# Interface edits in a minibinder against ribonuclease P protein component 2

Target, ribonuclease P protein component 2 from Candidatus Lokiarchaeota: MKLKYIRQRYILFEVICPSKQNFNKEVIIKAIGKKLIKFFGEYNTFKVGLWMIRWDPQNQIGILRVDNVSKYHVISAMFLIKEINSSPVIFHTRKTSGTIKRTLKIWRQIFSCLPPRQEKR

Starting minibinder, 91 residues: DERERLLEIIKDLPEEGKEIVKFYVYIIFGPEEVEEILEKEMSEEEALELLEKAREKAEEEGSKYAPLLAEIAETLKRYFELAKKLEAASQ

A model of the two together, with the target as the first chain:
């Protein structure tokens, strides 16, 4: 049965920082995970299925894949992140979608840059 | 233009916050009490008022959501304030 794949969500987001920052995807995922653990604990954070599908470190734009039931928990965690490596940041969710294809289309419509190729593991 | 992008983001952050509020109000109060609220546009004051009511109920129940809702409220207040300042400065 394919129900788990149907239940996934893609979150298109950007990170805004007053100074130019090129955070890599590992730094971003760690920051989100840390905030999730703070409010929901390690077990519930593990169940989120958090995965960075696309990351553009030059423009600080990304697409997360999460379990659909955890979508707003992840968005909330991002909303509450105030700094990374002592640099002030704002996480801004642009759109959520049920497919990567629709999410990439929205990326092209909103941003003036092309989505990067799929990230290596 | 980067200034236009920042203004658009600042304008959008309050609306993102209101959607978060709707989610947690639904979680805390359940669908019976909030179905009408989920369909309405909320003012800034209405969103913060609902969030405080949800926080109080979560605290009474000993729910882990109480401190999370408090932080969401603080963050949302900051973004409401920022949006007002940018609106005033654009005169």
């Amino acid at each position: 049965m394919k129900l788990k794949y149907i239940r996934q969500r893609y979150i298109l987001f950007e990170v805004i920082c007053p100074s130019k920052q090129n955070f890599n995807k590992e730094v971003i995922i760690k920051a989100i995970g840390k905030k999730l653990i703070k409010f929901f604990g390690e077990y519930n954070t593990f169940k989120v299925g958090l995965w960075m599908i696309r990351w553009d470190p030059q423009n600080q734009i990304g697409i997360l894949r999460v379990d659909n039931v955890s979508k707003y928990h992840v968005i909330s965690a991002m909303f509450l992140i105030k700094e990374i490596n002592s640099s002030p940041v704002i996480f801004h969710t642009r759109k959520t979608s049920g497919t990567i294809k629709r999410t990439l289309k929205i990326w092209r419509q909103i941003f003036s840059c092309l989505p990067p190729r799929q990230e290596k593991r | 233009d980067e200034r236009e992008r920042l203004l658009e983001i600042i304008k959008d952050l309050p609306e993102e916050g209101k959607e978060i509020v709707k989610f947690y109000v639904y979680i805390i109060f359940g669908p019976e009490e909030v179905e009408e609220i989920l369909e309405k546009e909320m003012s800034e004051e209405e969103a913060l008022e609902l969030l405080e009511k949800a926080r109080e109920k979560a605290e009474e129940e000993g729910s882990k959501y109480a401190p999370l809702l408090a932080e969401i409220a603080e963050t949302l207040k900051r973004y409401f304030e920022l949006a007002k300042k940018l609106e005033a400065a654009s005169q």

The site combined a helical surface of the target, including F39, F40, Y72, H73, I75, S76, F79 and L80, with strands carrying E14, I16, I90, H92 and T93. Helix 1 of the binder spanned strand and helix residues, while helix 4 lay mainly against the helical surface.

All structures and outcomes here are predictions, with no measured affinities behind them. Each mutant was made from and compared with the parent, the best design up to that point. Edited positions always belong to the binder.

## I20→F

With I20→F in helix 1, computed binding went down sharply. Isoleucine had rested against target I75 and F79. Phenylalanine kept both and reached S76, but binder E16 lost its hydrogen bond to the backbone of target T93. The ring may have been too bulky to let the helix settle, and the edit was dropped.

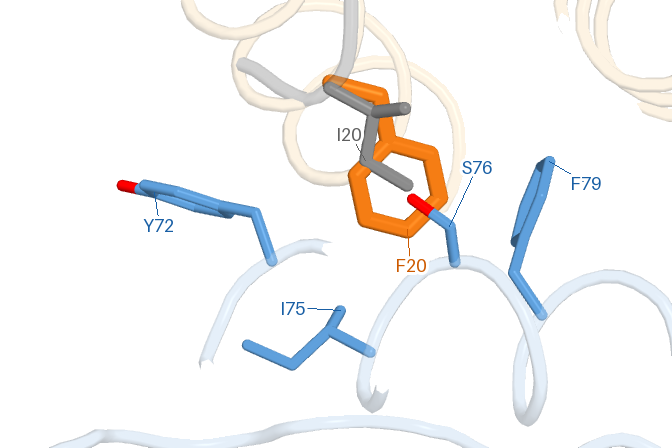
I20→F, with the old side chain in gray, the new one in orange and target Y72, I75, S76 and F79 in blue. These views use one predicted model apiece and draw its polar contacts as dashes; the discussion ignores those that don't recur across predictions.

## I20→V and Y79→N

The mutant combining I20→V with Y79→N in helix 4 ranked far lower and was discarded. In the parent, I20 met target I75 and F79, and binder Y79 met target F79 and I90. The mutant could not be placed reliably, so its contacts were unknown. Both edits removed nonpolar surface around target F79, a plausible cause, although their shares could not be separated.

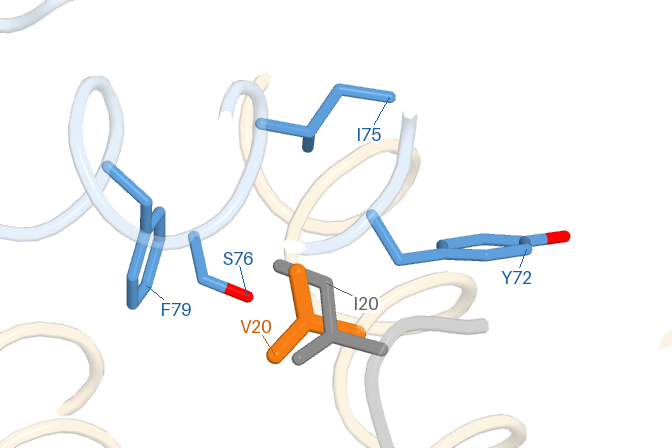
I20→V beside target Y72, I75, S76 and F79.

## E19→A and Y24→E

Together, E19→A and Y24→E in helix 1 were predicted to be strongly deleterious and were not kept. E19 had only grazed target Y72, whereas Y24 had lain against target S76 and hydrogen-bonded to it. No dependable complex emerged for the mutant. Exchanging an interface ring for a charge seemed the likelier cause, but neither edit was tested alone.

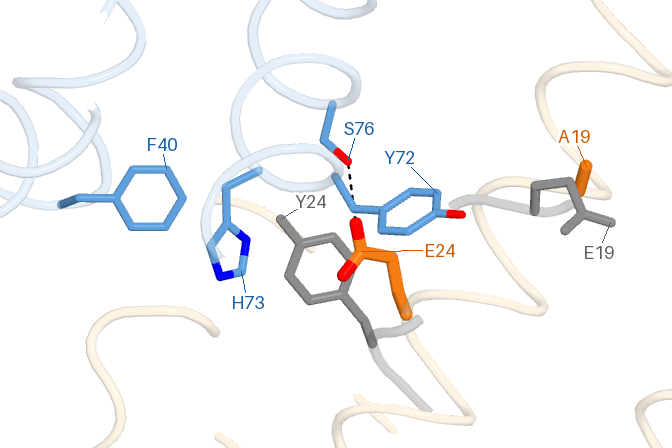
Y24→E and E19→A with target F40, Y72, H73 and S76.

## D12→R and L68→H

D12→R in helix 1, paired with L68→H in helix 4, ranked far worse, leaving the parent unchanged. D12 had hydrogen-bonded to target H92, and L68 had nestled against target F39 and F40. The mutant's position on the target was uncertain. Arginine may have disrupted the hydrogen bond, or histidine may have been too polar for the aromatic patch.

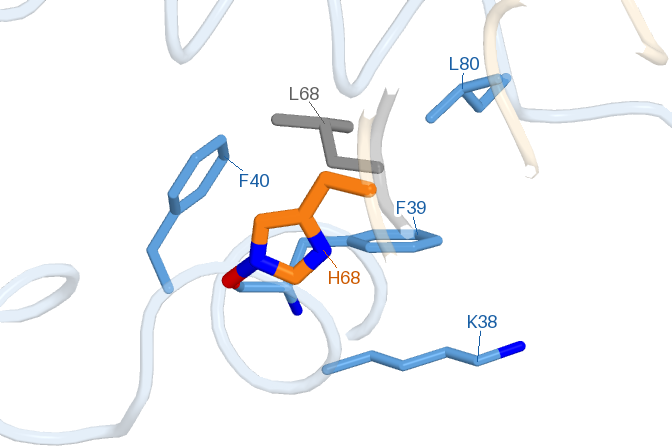
L68→H near target K38, F39, F40 and L80.

## I20→L

I20→L was predicted to boost binding, and this mutant became the parent. Leucine preserved the contacts with target I75 and F79 and added S76. Phenylalanine had reached the same residues, but leucine did so without costing a hydrogen bond elsewhere. It has the volume of isoleucine but branches farther from the backbone, which suggested a better match in shape.

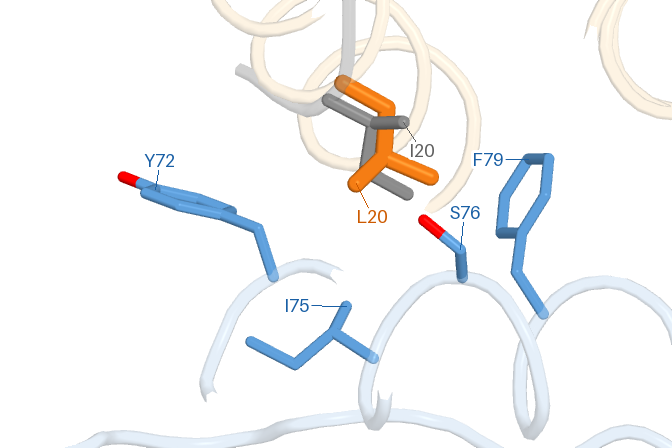
I20→L among target Y72, I75, S76 and F79.

## L13→A

Computed binding went down with L13→A in helix 1, so leucine stayed. L13 had packed against target I90 and H92, while alanine merely brushed target F79. Binder E16 also lost contact with target F79. A methyl group was probably too short to cover the strands, and the separation of binder R5 from the like-charged target R94 did not compensate.

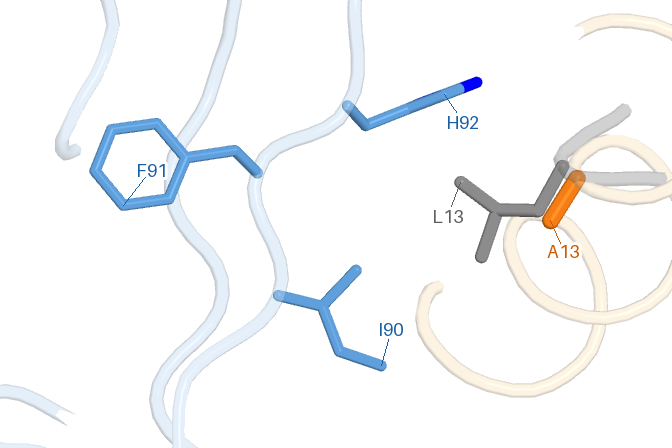
L13→A opposite target I90, F91 and H92.

## L20→V

The L20→V mutant ranked far lower and was set aside. Leucine had fitted against target I75, S76 and F79, but valine made only glancing contact with I75 and S76. One carbon shorter and branched next to the backbone, it apparently could not fill the space.

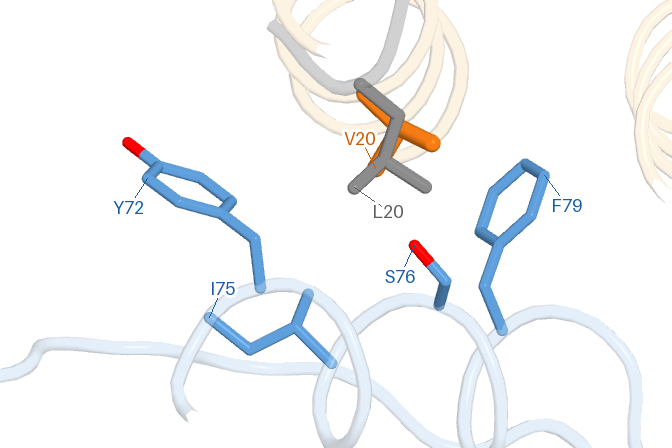
L20→V with target Y72, I75, S76 and F79.

## P67→S and E71→K

The helix 4 edits P67→S and E71→K were predicted to diminish binding and were dropped. Serine, like proline, scarcely reached target F39. K71 still lay against target F39 and L80, but the salt bridge from E71 to target K38 was gone, as was the contact of binder E16 with target F79. Reversing a charge beside a lysine was a plausible cause, though an effect of serine could not be excluded.

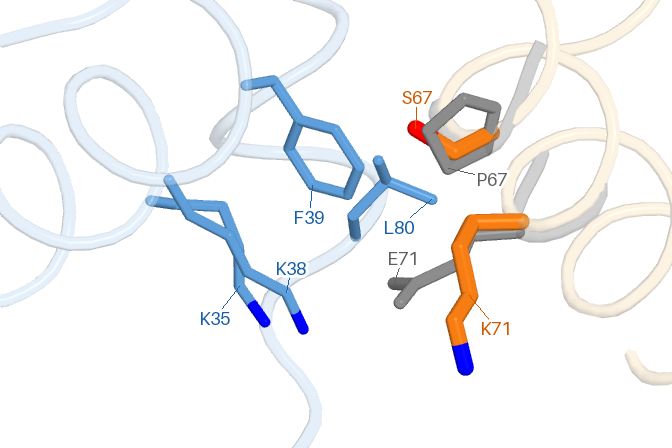
E71→K and P67→S near target K35, K38, F39 and L80.

## L13→F and F23→K

With L13→F and F23→K in helix 1, computed binding went down steeply, and the parent was retained. F13 gave up target I90 and H92 and only skimmed F91. K23 kept target Y72 but lost H73. Binder E16 also lost target F79 and its hydrogen bond to the T93 backbone. Either edit, or both, may have unseated the helix.

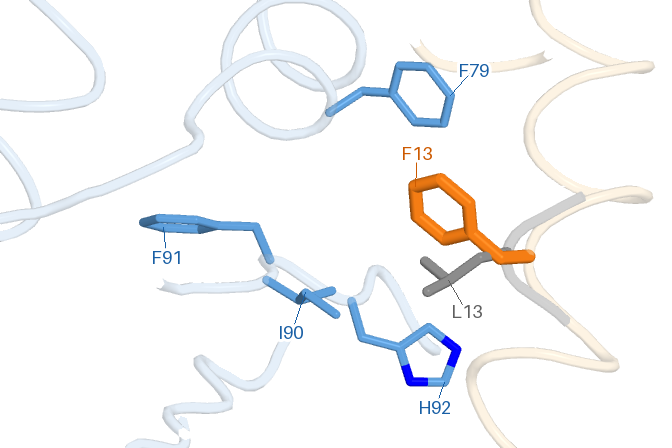
L13→F beside target F79, I90, F91 and H92.

## L68→V and R78→E

The mutant carrying L68→V and R78→E in helix 4 ranked higher, and both edits joined L20 in the parent. Valine maintained the contacts with target F39 and F40. R78 had placed a positive charge near target K82, whereas E78 formed a salt bridge with it. Turning repulsion into attraction was the simplest explanation, although no mutant isolated it.

Elsewhere, binder E2 gained a salt bridge to target K20, and binder T75 reached target K82. Binder Y24 stopped packing against target S76, and binder E71 lost its salt bridge to target K38.

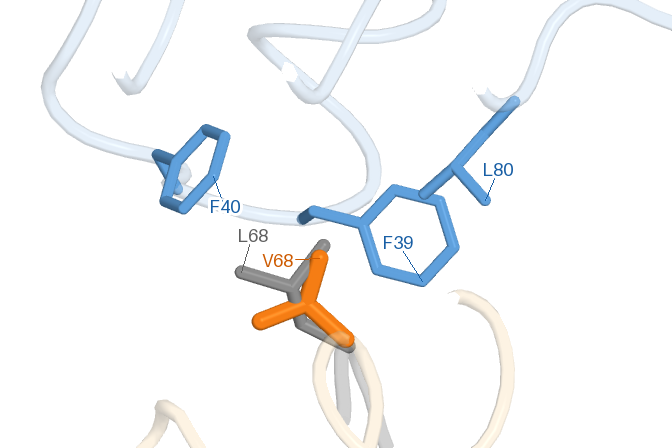
L68→V with target F39, F40 and L80.

## E71→N

E71→N was predicted to be strongly deleterious and was not adopted. Asparagine touched target F39 and L80 just as glutamate had, so the contacts did not explain the result. The negative charge may have offered longer-range attraction to nearby target lysines even without a salt bridge.

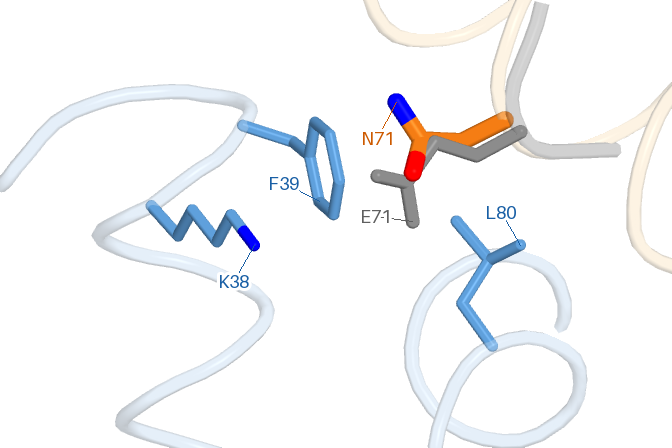
E71→N beside target K38, F39 and L80.

## F23→Y

F23→Y was predicted to be neutral, and the parent kept phenylalanine. Both rings rested on target Y72. The added hydroxyl made no new contact and appeared to be simply tolerated.

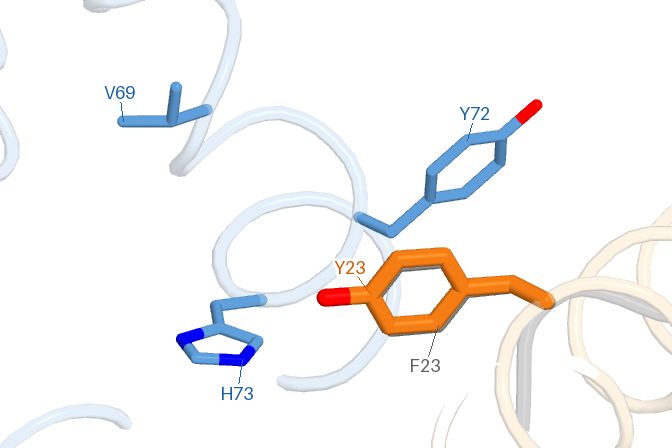
F23→Y near target V69, Y72 and H73.

## L20→K and V68→T

Combining L20→K with V68→T gave a mutant that ranked far worse and went no further. L20 had engaged target I75, S76 and F79, and V68 had engaged target F39 and F40. No trustworthy arrangement was found for the mutant. The edits put a charge and a hydroxyl at largely nonpolar patches, where shedding water would probably be costly.

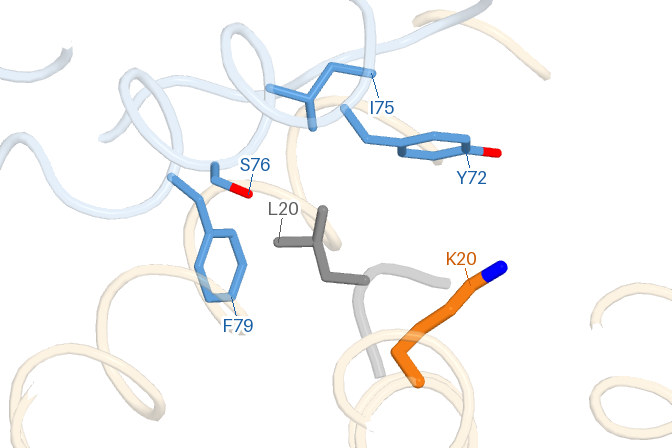
L20→K, overlaid on the parent's pose, with target Y72, I75, S76 and F79.

## Y24→N

Y24→N was predicted to diminish binding greatly, so tyrosine remained. Asparagine still hydrogen-bonded to target S76, but other links disappeared: binder E2 with target K20, binder E16 with target F79, and binder Y65 with target H73. The large ring may have helped set the binder's orientation in a way that a hydrogen bond alone could not.

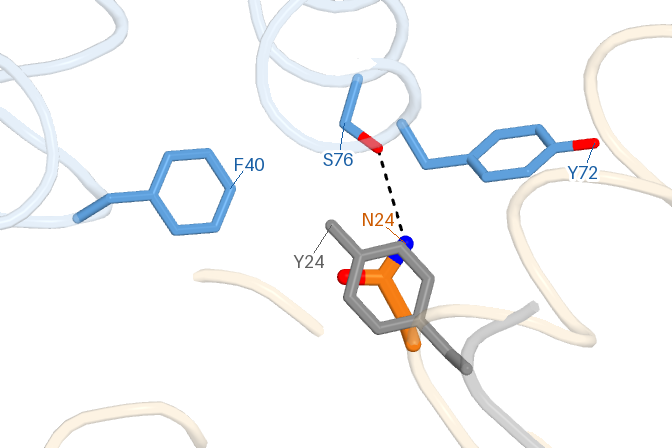
Y24→N with target F40, Y72 and S76.

## E71→I

The E71→I mutant ranked far lower and was rejected. Isoleucine retained target F39 and L80. Binder T75 gained target L80, while binder Y79 lost target I90. These small shifts hardly explained so large a drop. Lysine, asparagine and isoleucine had all removed the negative charge here, which pointed to an electrostatic role for glutamate.

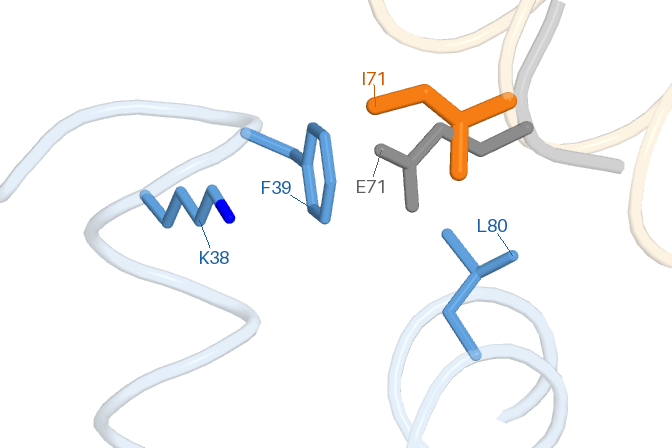
E71→I near target K38, F39 and L80.

## E16→D and F23→L

Computed binding went down sharply with E16→D and F23→L in helix 1, and neither was kept. E16 had touched target F79 and T93 and hydrogen-bonded to the side chain and backbone of T93. The shorter aspartate held only target F79. L23 still met target Y72, and binder Y79 lost target I90. A carboxylate stranded beside a nonpolar surface could have been responsible, as could the missing ring at position 23.

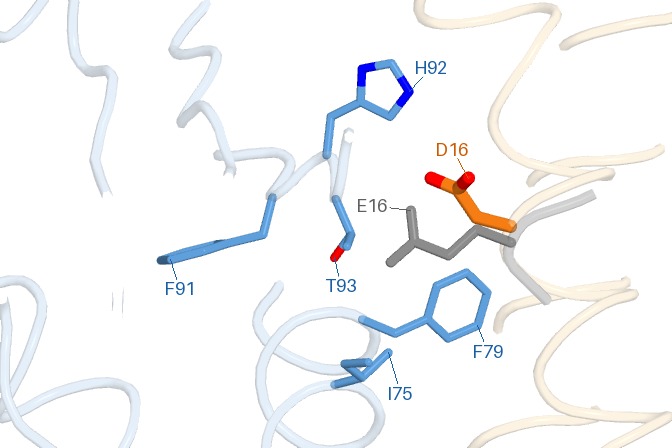
E16→D among target I75, F79, F91, H92 and T93.

## E39→Q

E39→Q in helix 2 ranked about the same as the parent and was not carried forward. Neither side chain made lasting contact with the target. Binder Y79 lost target I90 here too, suggesting that this contact mattered little.

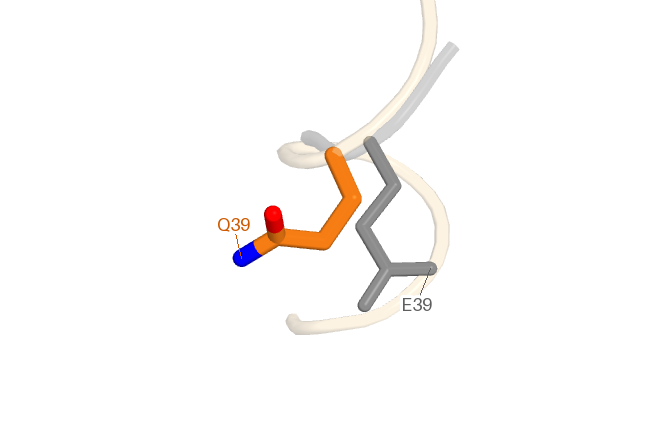
E39→Q, with no target residue close enough to be drawn.

## E16→V and K64→M

E16→V, together with K64→M in the loop before helix 4, was predicted to be beneficial, and both edits were kept. Valine gave up the hydrogen bonds to target T93 but stayed against target F79. K64 had lightly brushed target F39 and F40, whereas methionine settled onto F40, and binder Y65 gained packing against target H73.

Unlike aspartate, valine left no unpaired charge beside target F79, and methionine offered a flexible nonpolar chain to an aromatic ring. Either edit, or both, could have produced the gain.

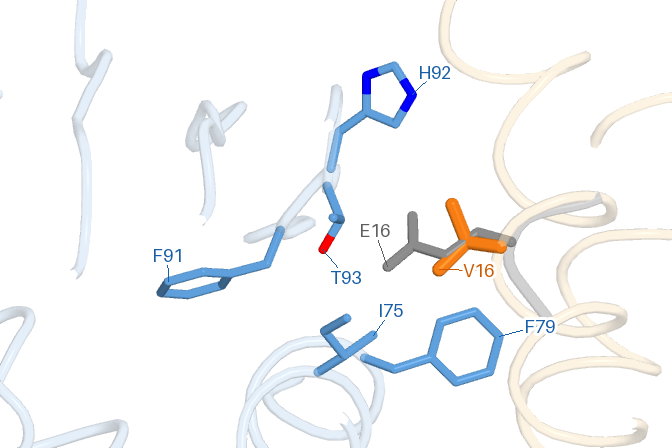
E16→V with target I75, F79, F91, H92 and T93.

## E16→V, I20→L, K64→M, L68→V and R78→E combined

The best design overall carried these five edits. It ranked far better than the starting design, and its interface was predicted with confidence.

Final sequence: DERERLLEIIKDLPEVGKELVKFYVYIIFGPEEVEEILEKEMSEEEALELLEKAREKAEEEGSMYAPVLAEIAETLKEYFELAKKLEAASQ

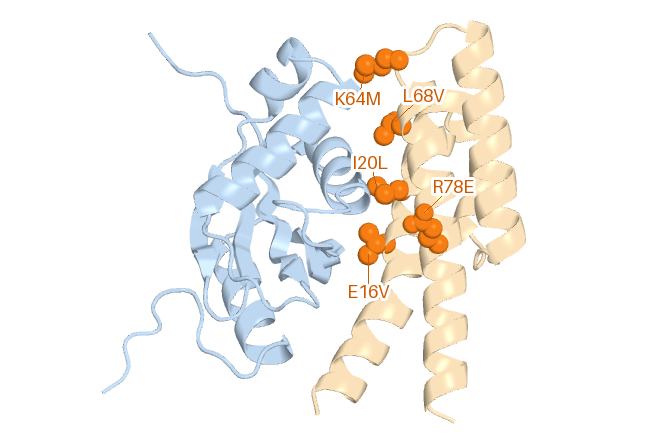
The whole final complex, with the target in pale blue, the binder in pale orange and the side chains that differ from the start as orange spheres.

## What the predictions favored

The predictions favored close nonpolar cover of target F79, supplied in the final design by binder V16, L20, I72, T75, L76 and Y79. Leucine was the best residue tried at binder position 20, with valine apparently too small and phenylalanine too large. Leucine also suited position 13, against target I90 and H92. Tyrosine was preferred at position 24, beside target S76, while either phenylalanine or tyrosine served at position 23, against target Y72. Nonpolar M64 and V68 suited the patch formed by target F39 and F40, although each arrived with another edit.

Around these patches, the favored binder carried acidic side chains: E71 near target K38, E78 opposite target K82 and D12 at target H92. Of these, only E71 was supported by single edits. The predictions argued against removing that charge, shrinking binder positions 13, 20 or 24, and, on the evidence of paired edits, placing polar or charged side chains at positions 20 and 68.